Q: The target is a DUF2690 domain-containing protein from Nonomuraea, and the binder is a 63-residue minibinder.

Target: MSVRDIATGLVVAALLSGPHPAMAAAVEAPPCTGAGCFNKDPLTTGCDKDARPIAEVWFRDRLLQGYYSPSCKAKWATVIGAPLDRRIYVRTNNGSPLFENMVHHVAWTKMVDGTRPAEACFENTSVCARPTVGQALF

Starting design: MSIKEMIKKIIESSDEFLKFLDDFEEEKENNKKDKLSEEEKEMIKKIKFAVYYFIRFLMRLLQ

Modelled complex:
């Protein structure tokens, strides 16, 4: 049973009069949030469970995506495709980059504070994931 | 062996299959008498992307 599942299940009834929302059940706190997620693994924390891609770019038939977890308010990069002798990274504006090697056909970085604008890029290139349609900023 | 360990082995095997496809494509491109057609390249690309998404799905299951 994950912490996320418990938090979700507690949105049920509030003891409020009138037409009230379901009781704002105590939503179980995420394993980390925002800046507190820095350098933590999105899969081990479970932040990946509600994550969605909100930015992407193609580079030499590799797909780099910027992911966002609403529950953790965290961002990271994933890449799929044949390995390159090159790293990917994610960073917030003016923050320290978190790198990941492209050793296998699927890889992802640790997380950064997702409450701030971020960039996800191939190292030593100008190629960075751009917001997908309907997204404001990565 | 646990279920999670089994899933990890499937991921590793799928990654090795992708490497085999990468090597196959490279070998064909280096052999001027037996290069892949555009249709064959597209078929291999479709196979590779299906396997990439399968790997990502399995990695999410390991959470």
């Amino acid at each position: 049973m994950s912490v996320r599942d418990i938090a979700t299940g507690l949105v049920v009834a509030a003891l409020l009069s009138g037409p009230h929302p379901a009781m704002a059940a105590a939503v179980e706190a995420p394993p980390c949030t925002g800046a507190g997620c820095f350098n933590k693994d999105p899969l081990t924390t479970g932040c990946d469970k509600d994550a969605r891609p909100i930015a992407e770019v193609w580079f030499r038939d590799r797909l780099l995506q910027g992911y966002y977890s609403p529950s953790c308010k965290a961002k990271w990069a994933t890449v799929i495709g044949a390995p390159l002798d090159r790293r990917i990274y994610v960073r917030t504006n003016n923050g320290s980059p978190l790198f990941e090697n492209m050793v296998h056909h699927v890889a992802w970085t640790k997380m950064v504070d997702g409450t701030r604008p971020a960039e996800a890029c191939f190292e030593n290139t100008s190629v960075c994931a751009r917001p997908t349609v309907g997204q404001a900023l990565f | 062996m646990s279920i999670k360990e089994m899933i990890k082995k499937i991921i590793e095997s799928s990654d090795e299959f992708l490497k085999f496809l990468d090597d196959f494509e490279e070998e064909k491109e280096n052999n001027k008498k037996d290069k892949l057609s555009e249709e064959e390249k597209e078929m291999i690309k479709k196979i590779k992307f299906a396997v990439y998404y399968f790997i990502r799905f399995l990695m999410r299951l390991l959470q």

How does this design sit on the target?

A: Its first helix gathers D15, L18 and D22 around target H105, with both aspartates hydrogen-bonding to that histidine. Its second helix lays F49, Y52, Y53, I55 and M59 across the target's hydrophobic strand residues W58, I80, V106 and W108. Binder R56, R60 and Q63 reach target Y67, D48 and L43, respectively. All structures and outcomes here are computed predictions, not laboratory measurements.

Q: Taking that as the parent sequence, is a step with L18Y, F49Y and I55V bad news for binding?

A: Yes, predicted binding suffers. In the parent, L18 rests against target H105, F49 against W58 and I80, and I55 against V106. The variant cannot be placed reliably, so its contacts are unknown. An added hydroxyl at 49 and a shorter side chain at 55 may suit the hydrophobic strands less well.

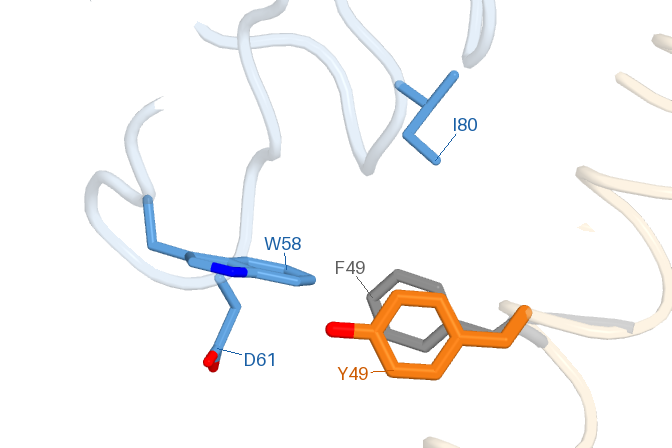
F49Y is overlaid on the parent's pose near target W58, D61 and I80, with the old side chain gray, the new one orange and target residues blue. In every panel, a dashed line is a polar contact in that particular model; the discussion ignores those that don't recur across predictions.

Q: Is it correct to say that D15E, L18Y and D22L outperform the parent sequence?

A: No, the variant is predicted to underperform, and its pose is uncertain. All three substitutions alter the first helix where it meets target H105. Leucine cannot make the side-chain hydrogen bond of D22, while the longer glutamate may misplace the carboxylate that D15 offers to the histidine and its backbone.

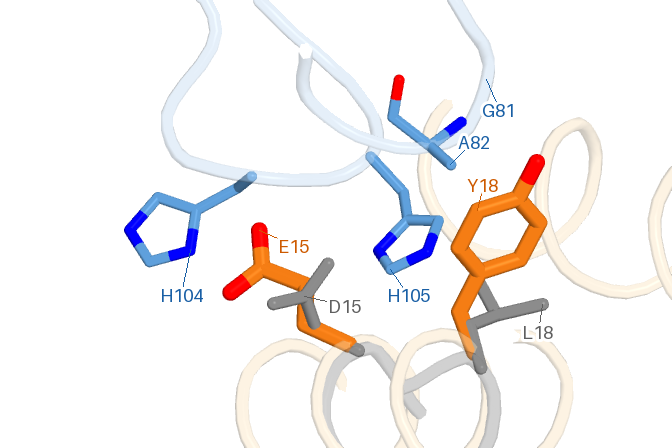
D15E and L18Y are shown beside target G81, A82, H104 and H105.

Q: Claim: L18N, R60Y and Q63E make a better binder. Agree or disagree?

A: Disagree; it is expected to bind worse. Binder R60 forms a salt bridge with target D48, and Q63, in the terminal loop, leans on target L43. No dependable pose emerges, but removing a positive charge and adding a negative one near an aspartate is plausibly unfavorable.

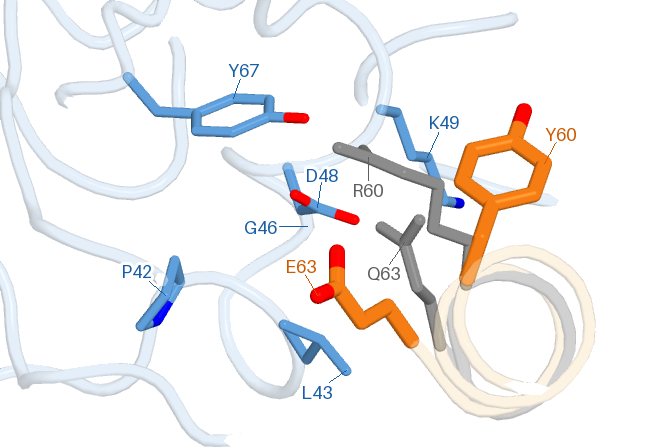
R60Y and Q63E appear with target L43, D48 and Y67.

Q: Might D15N, R56Q and Q63N be expected to bind more poorly?

A: Yes, poorer binding is expected, with no clear placement on the target. Binder D15 hydrogen-bonds to target H105, and R56 to target Y67. Amides can also form hydrogen bonds, but they lack the original charges, and the substitutions at 56 and 63 shorten the reach. Any of these could matter.

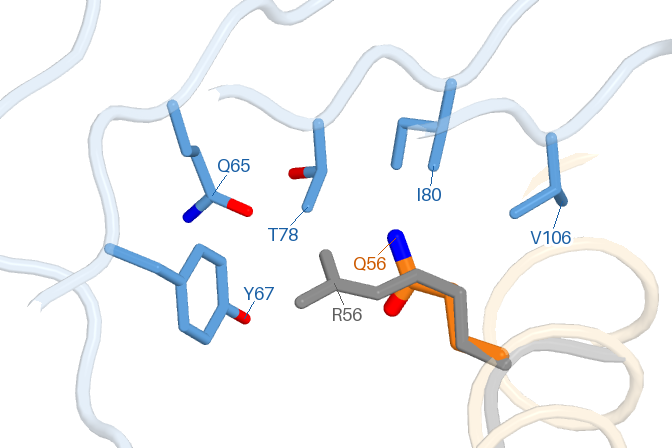
R56Q is shown among target Y67, I80 and V106.

Q: I wonder whether L18Q, Y52I and Q63E make this a weaker binder.

A: Yes, a weaker one in the prediction. Binder Y52, on the second helix, spans target I80, G81 and H105, linking the hydrophobic patch to the histidine loop. Isoleucine probably cannot cover as much as that ring, though the variant's contacts remain unresolved.

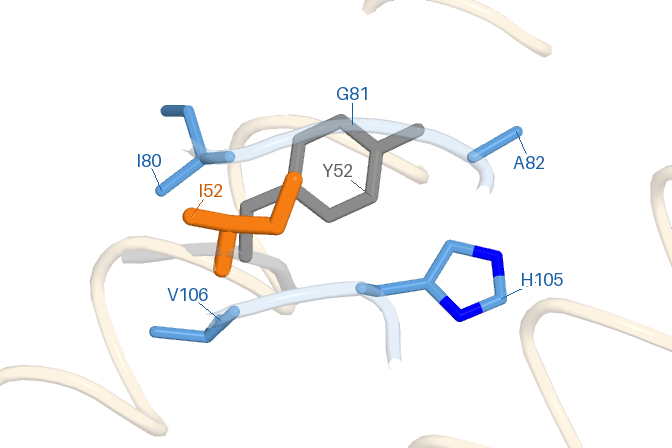
Y52I is drawn with target I80, G81 and H105.

Q: Are R56S, R60K and Q63M bad news?

A: Yes, modelled binding falls, and the binder finds no convincing position. Serine is probably too short to reach target Y67 as R56 does. Lysine keeps the charge facing target D48 but offers different hydrogen-bonding geometry, and methionine, although a plausible partner for target L43, does not rescue the combination.

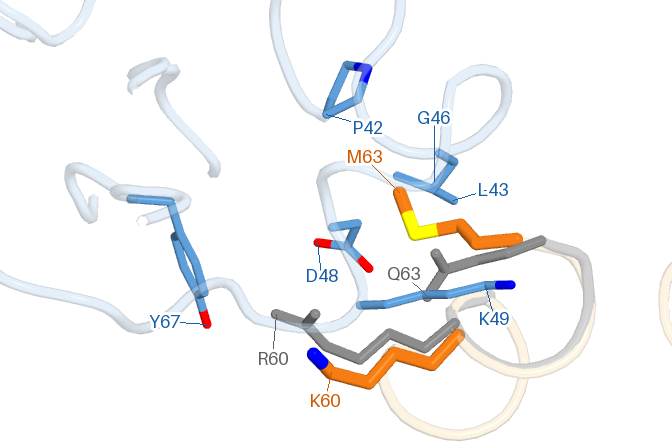
Q63M and R60K appear near target L43, D48 and Y67.

Q: Does the variant with L18H, I55Y and R56Q outperform the parent sequence?

A: No, it is computed to underperform. Binder I55 fits against target V106, where a tyrosine ring may be too bulky. The other substitutions change the partners of target H105 and Y67, and without a trustworthy pose, crowding is only a guess.

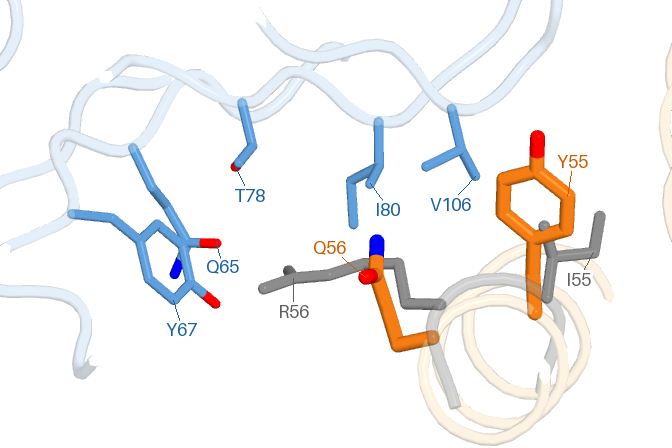
R56Q and I55Y are shown with target Y67, I80 and V106.

Q: Claim: M6I, K19D and F49M improve on the parent sequence. Agree or disagree?

A: Agree, it is predicted to bind better, and all three substitutions enter the parent sequence. Binder F49 touches target W58 and I80, whereas M49 keeps only I80, and the pose shifts. On the first helix, position 6 has no lasting target contact and position 19 only grazes target H105, both before and after. Flexible methionine may let the helices settle more comfortably, but the contacts do not clearly explain the gain or single out its source.

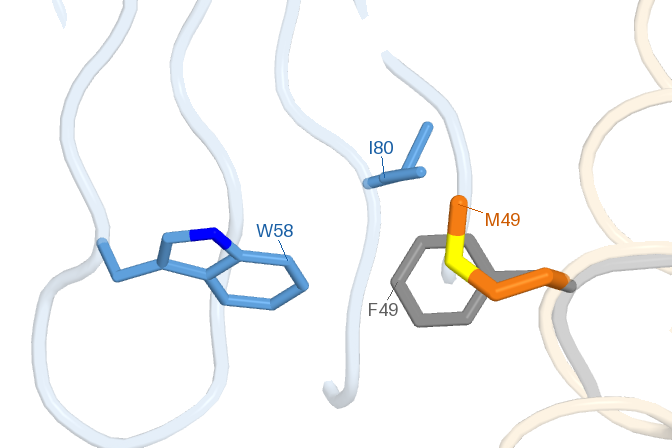
F49M is shown beside target W58 and I80.

Q: Might D15Y, F17L and L18S bind more poorly than this new parent?

A: Yes, far poorer binding is expected. Binder D15 now hydrogen-bonds to both target H104 and H105, an arrangement bulky tyrosine is unlikely to reproduce. Serine offers H105 less surface than L18 does, while F17 has no regular target contact to lose. The variant's pose is undetermined.

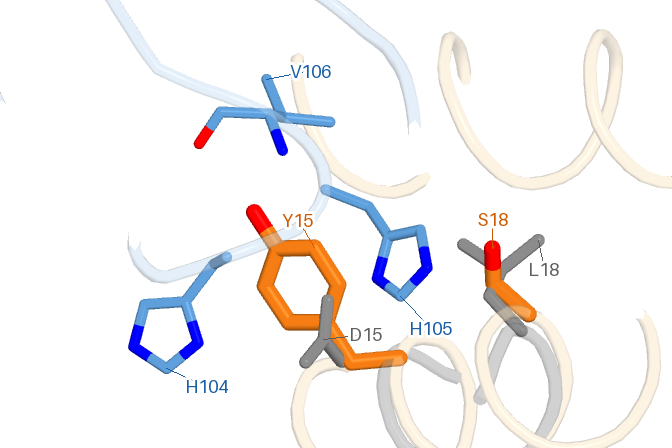
D15Y and L18S appear with target H104, H105 and V106.

Q: Can you tell me whether D22M, E40D and F54Y weaken the binder?

A: They do, by a large predicted margin, leaving no reliable pose. Of these binder positions, only D22 steadily engages the target, through a hydrogen bond to H105. Losing that carboxylate is the obvious suspect, although the two second-helix substitutions could affect the binder's own fold.

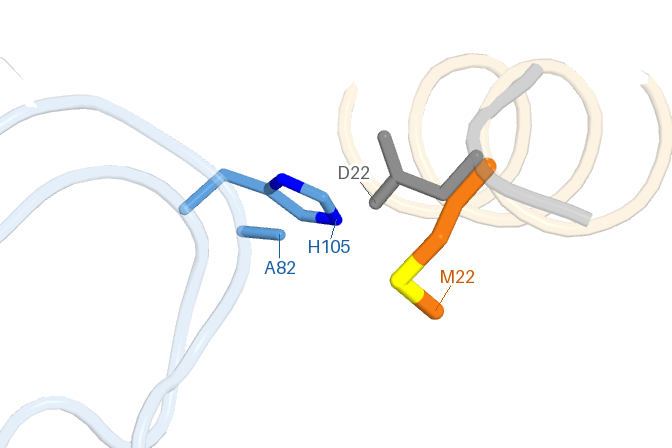
D22M is drawn near target A82 and H105.

Q: Is the step with L18D, Y52W and M59I bad news for binding?

A: Yes, predicted binding suffers badly. Aspartate replaces a nonpolar contact against target H105, tryptophan enlarges the ring lying over target I80 and G81, and isoleucine puts a shorter, branched chain where M59 meets target W108. Poor shape matching is plausible, but the new contacts cannot be established.

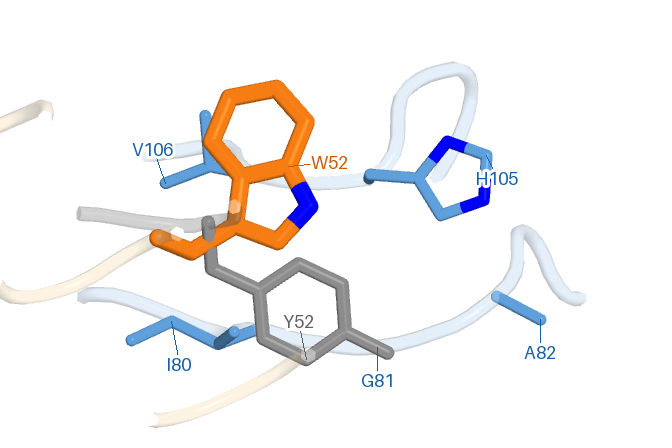
Y52W is shown among target I80, G81 and H105.

Q: Is it correct to say that S2T, S13A and R56I outperform the parent sequence?

A: Yes, the variant is predicted to outperform it by far, and becomes the parent sequence. Position 56 gives up its hydrogen bond to target Y67 and nestles against target V106, while binder Y53 regains contact with target I80. A hydrophobic side chain probably suits these strands better than a long, charged one. Positions 2, in a loop, and 13, in the first helix, make no consistent target contact either way, but alanine favors helices, so they may contribute indirectly.

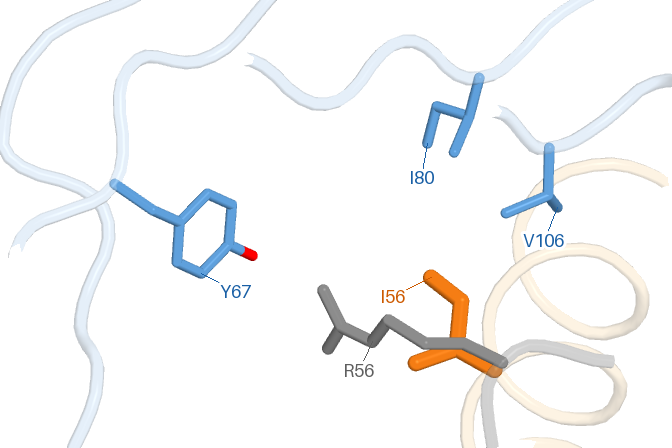
R56I appears with target Y67, I80 and V106.

Q: Claim: D15Y, M49R and I56A give a better binder. Agree or disagree?

A: Disagree; it is modelled to bind far worse, without a settled pose. Tyrosine removes the carboxylate serving target H104 and H105, arginine brings charge to hydrophobic target I80, and alanine has little bulk to offer target V106. Each could hurt.

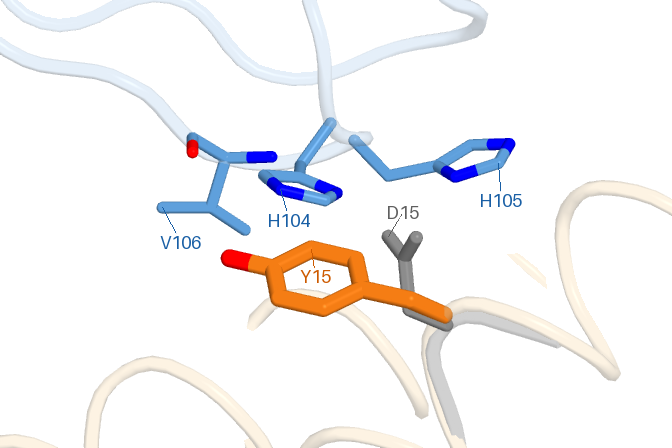
D15Y is drawn beside target H104, H105 and V106.

Q: Might D19R, I55N and Q63E be expected to bind more poorly?

A: Yes, much poorer binding is expected. Asparagine puts a polar group where I55 meets target V106. Position 19 reverses its charge at the fringe of target H105, and position 63 turns acidic where it touches target L43 and T44. Lost hydrophobic packing is a reasonable inference, though no credible pose confirms it.

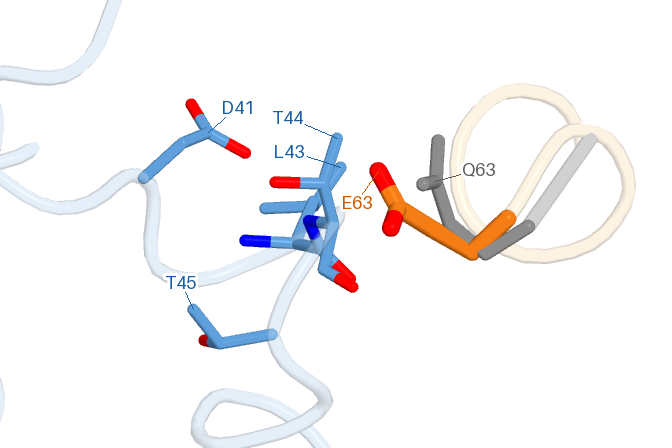
Q63E is shown near target D41, L43 and T44.

Q: I wonder whether M49L, Y52L and M59I make a weaker binder.

A: Yes, far weaker by prediction, and the binder shifts. Position 49 leaves target I80 for target I6. L52 retains target I80 but loses G81 and H105. Although I59 touches target V106 as well as W108, binder Y53 and I55 lose their contacts with I80 and V106. This surface seems to need particular shapes as well as hydrophobicity.

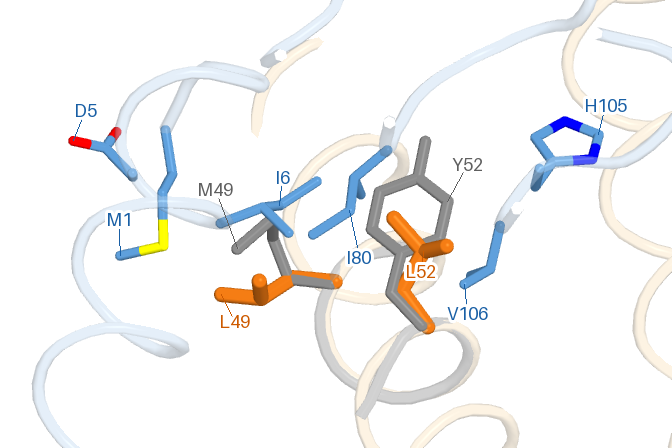
Y52L and M49L appear with target I6, I80, H105 and V106.

Q: Are L18R, D22N and I56K bad news?

A: Yes, computed binding drops sharply, and the placement is uncertain. Lysine returns a charge to the position where I56 meets target V106. Around target H105, arginine replaces leucine's nonpolar contact and asparagine neutralizes a hydrogen-bonding aspartate, so both helices may fit less well.

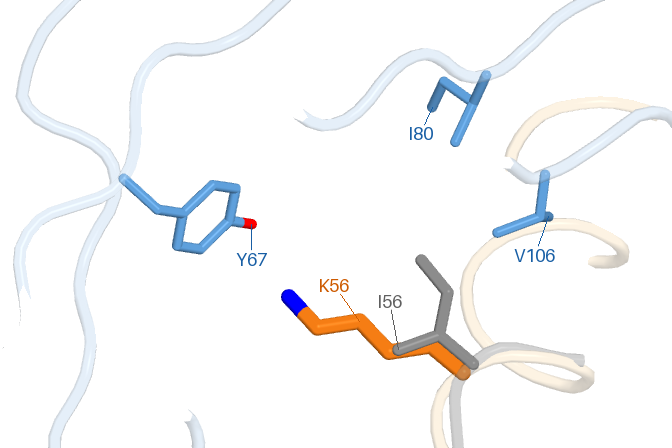
I56K is shown among target Y67, I80 and V106.

Q: Which design comes out best overall?

A: The one carrying S2T, M6I, S13A, K19D, F49M and R56I. It is predicted to bind far better than the starting design, with a confidently modelled interface.

Final design: MTIKEIIKKIIEASDEFLDFLDDFEEEKENNKKDKLSEEEKEMIKKIKMAVYYFIIFLMRLLQ

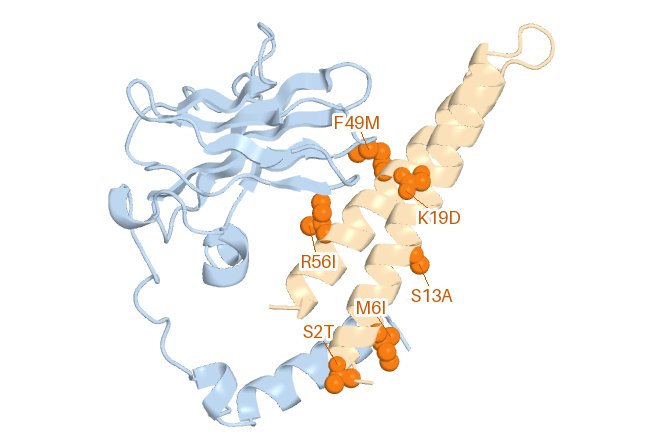
The whole complex shows the target in pale blue, the binder in pale orange and the side chains that differ from the start as orange spheres.

Q: What does this target want from a binder?

A: At the target's H104 and H105 loop, the predictions favor hydrogen-bonding aspartates at binder positions 15 and 22, with leucine at 18. Along the strands they favor a hydrophobic helix face: flexible M49 and aromatic Y53 on target I80, Y52 bridging to target H105, isoleucines at 55 and 56 on target V106, and M59 on target W108. At the edges, binder K45 lies against target W58, R60 pairs with target D48, and Q63 meets target L43 and T44.

They disfavor combinations that disturb the histidines' partners, put charged or small side chains on the hydrophobic face, replace Y52, or make the binder's tail acidic. Since every step changes three residues together, these preferences for individual positions remain inferences.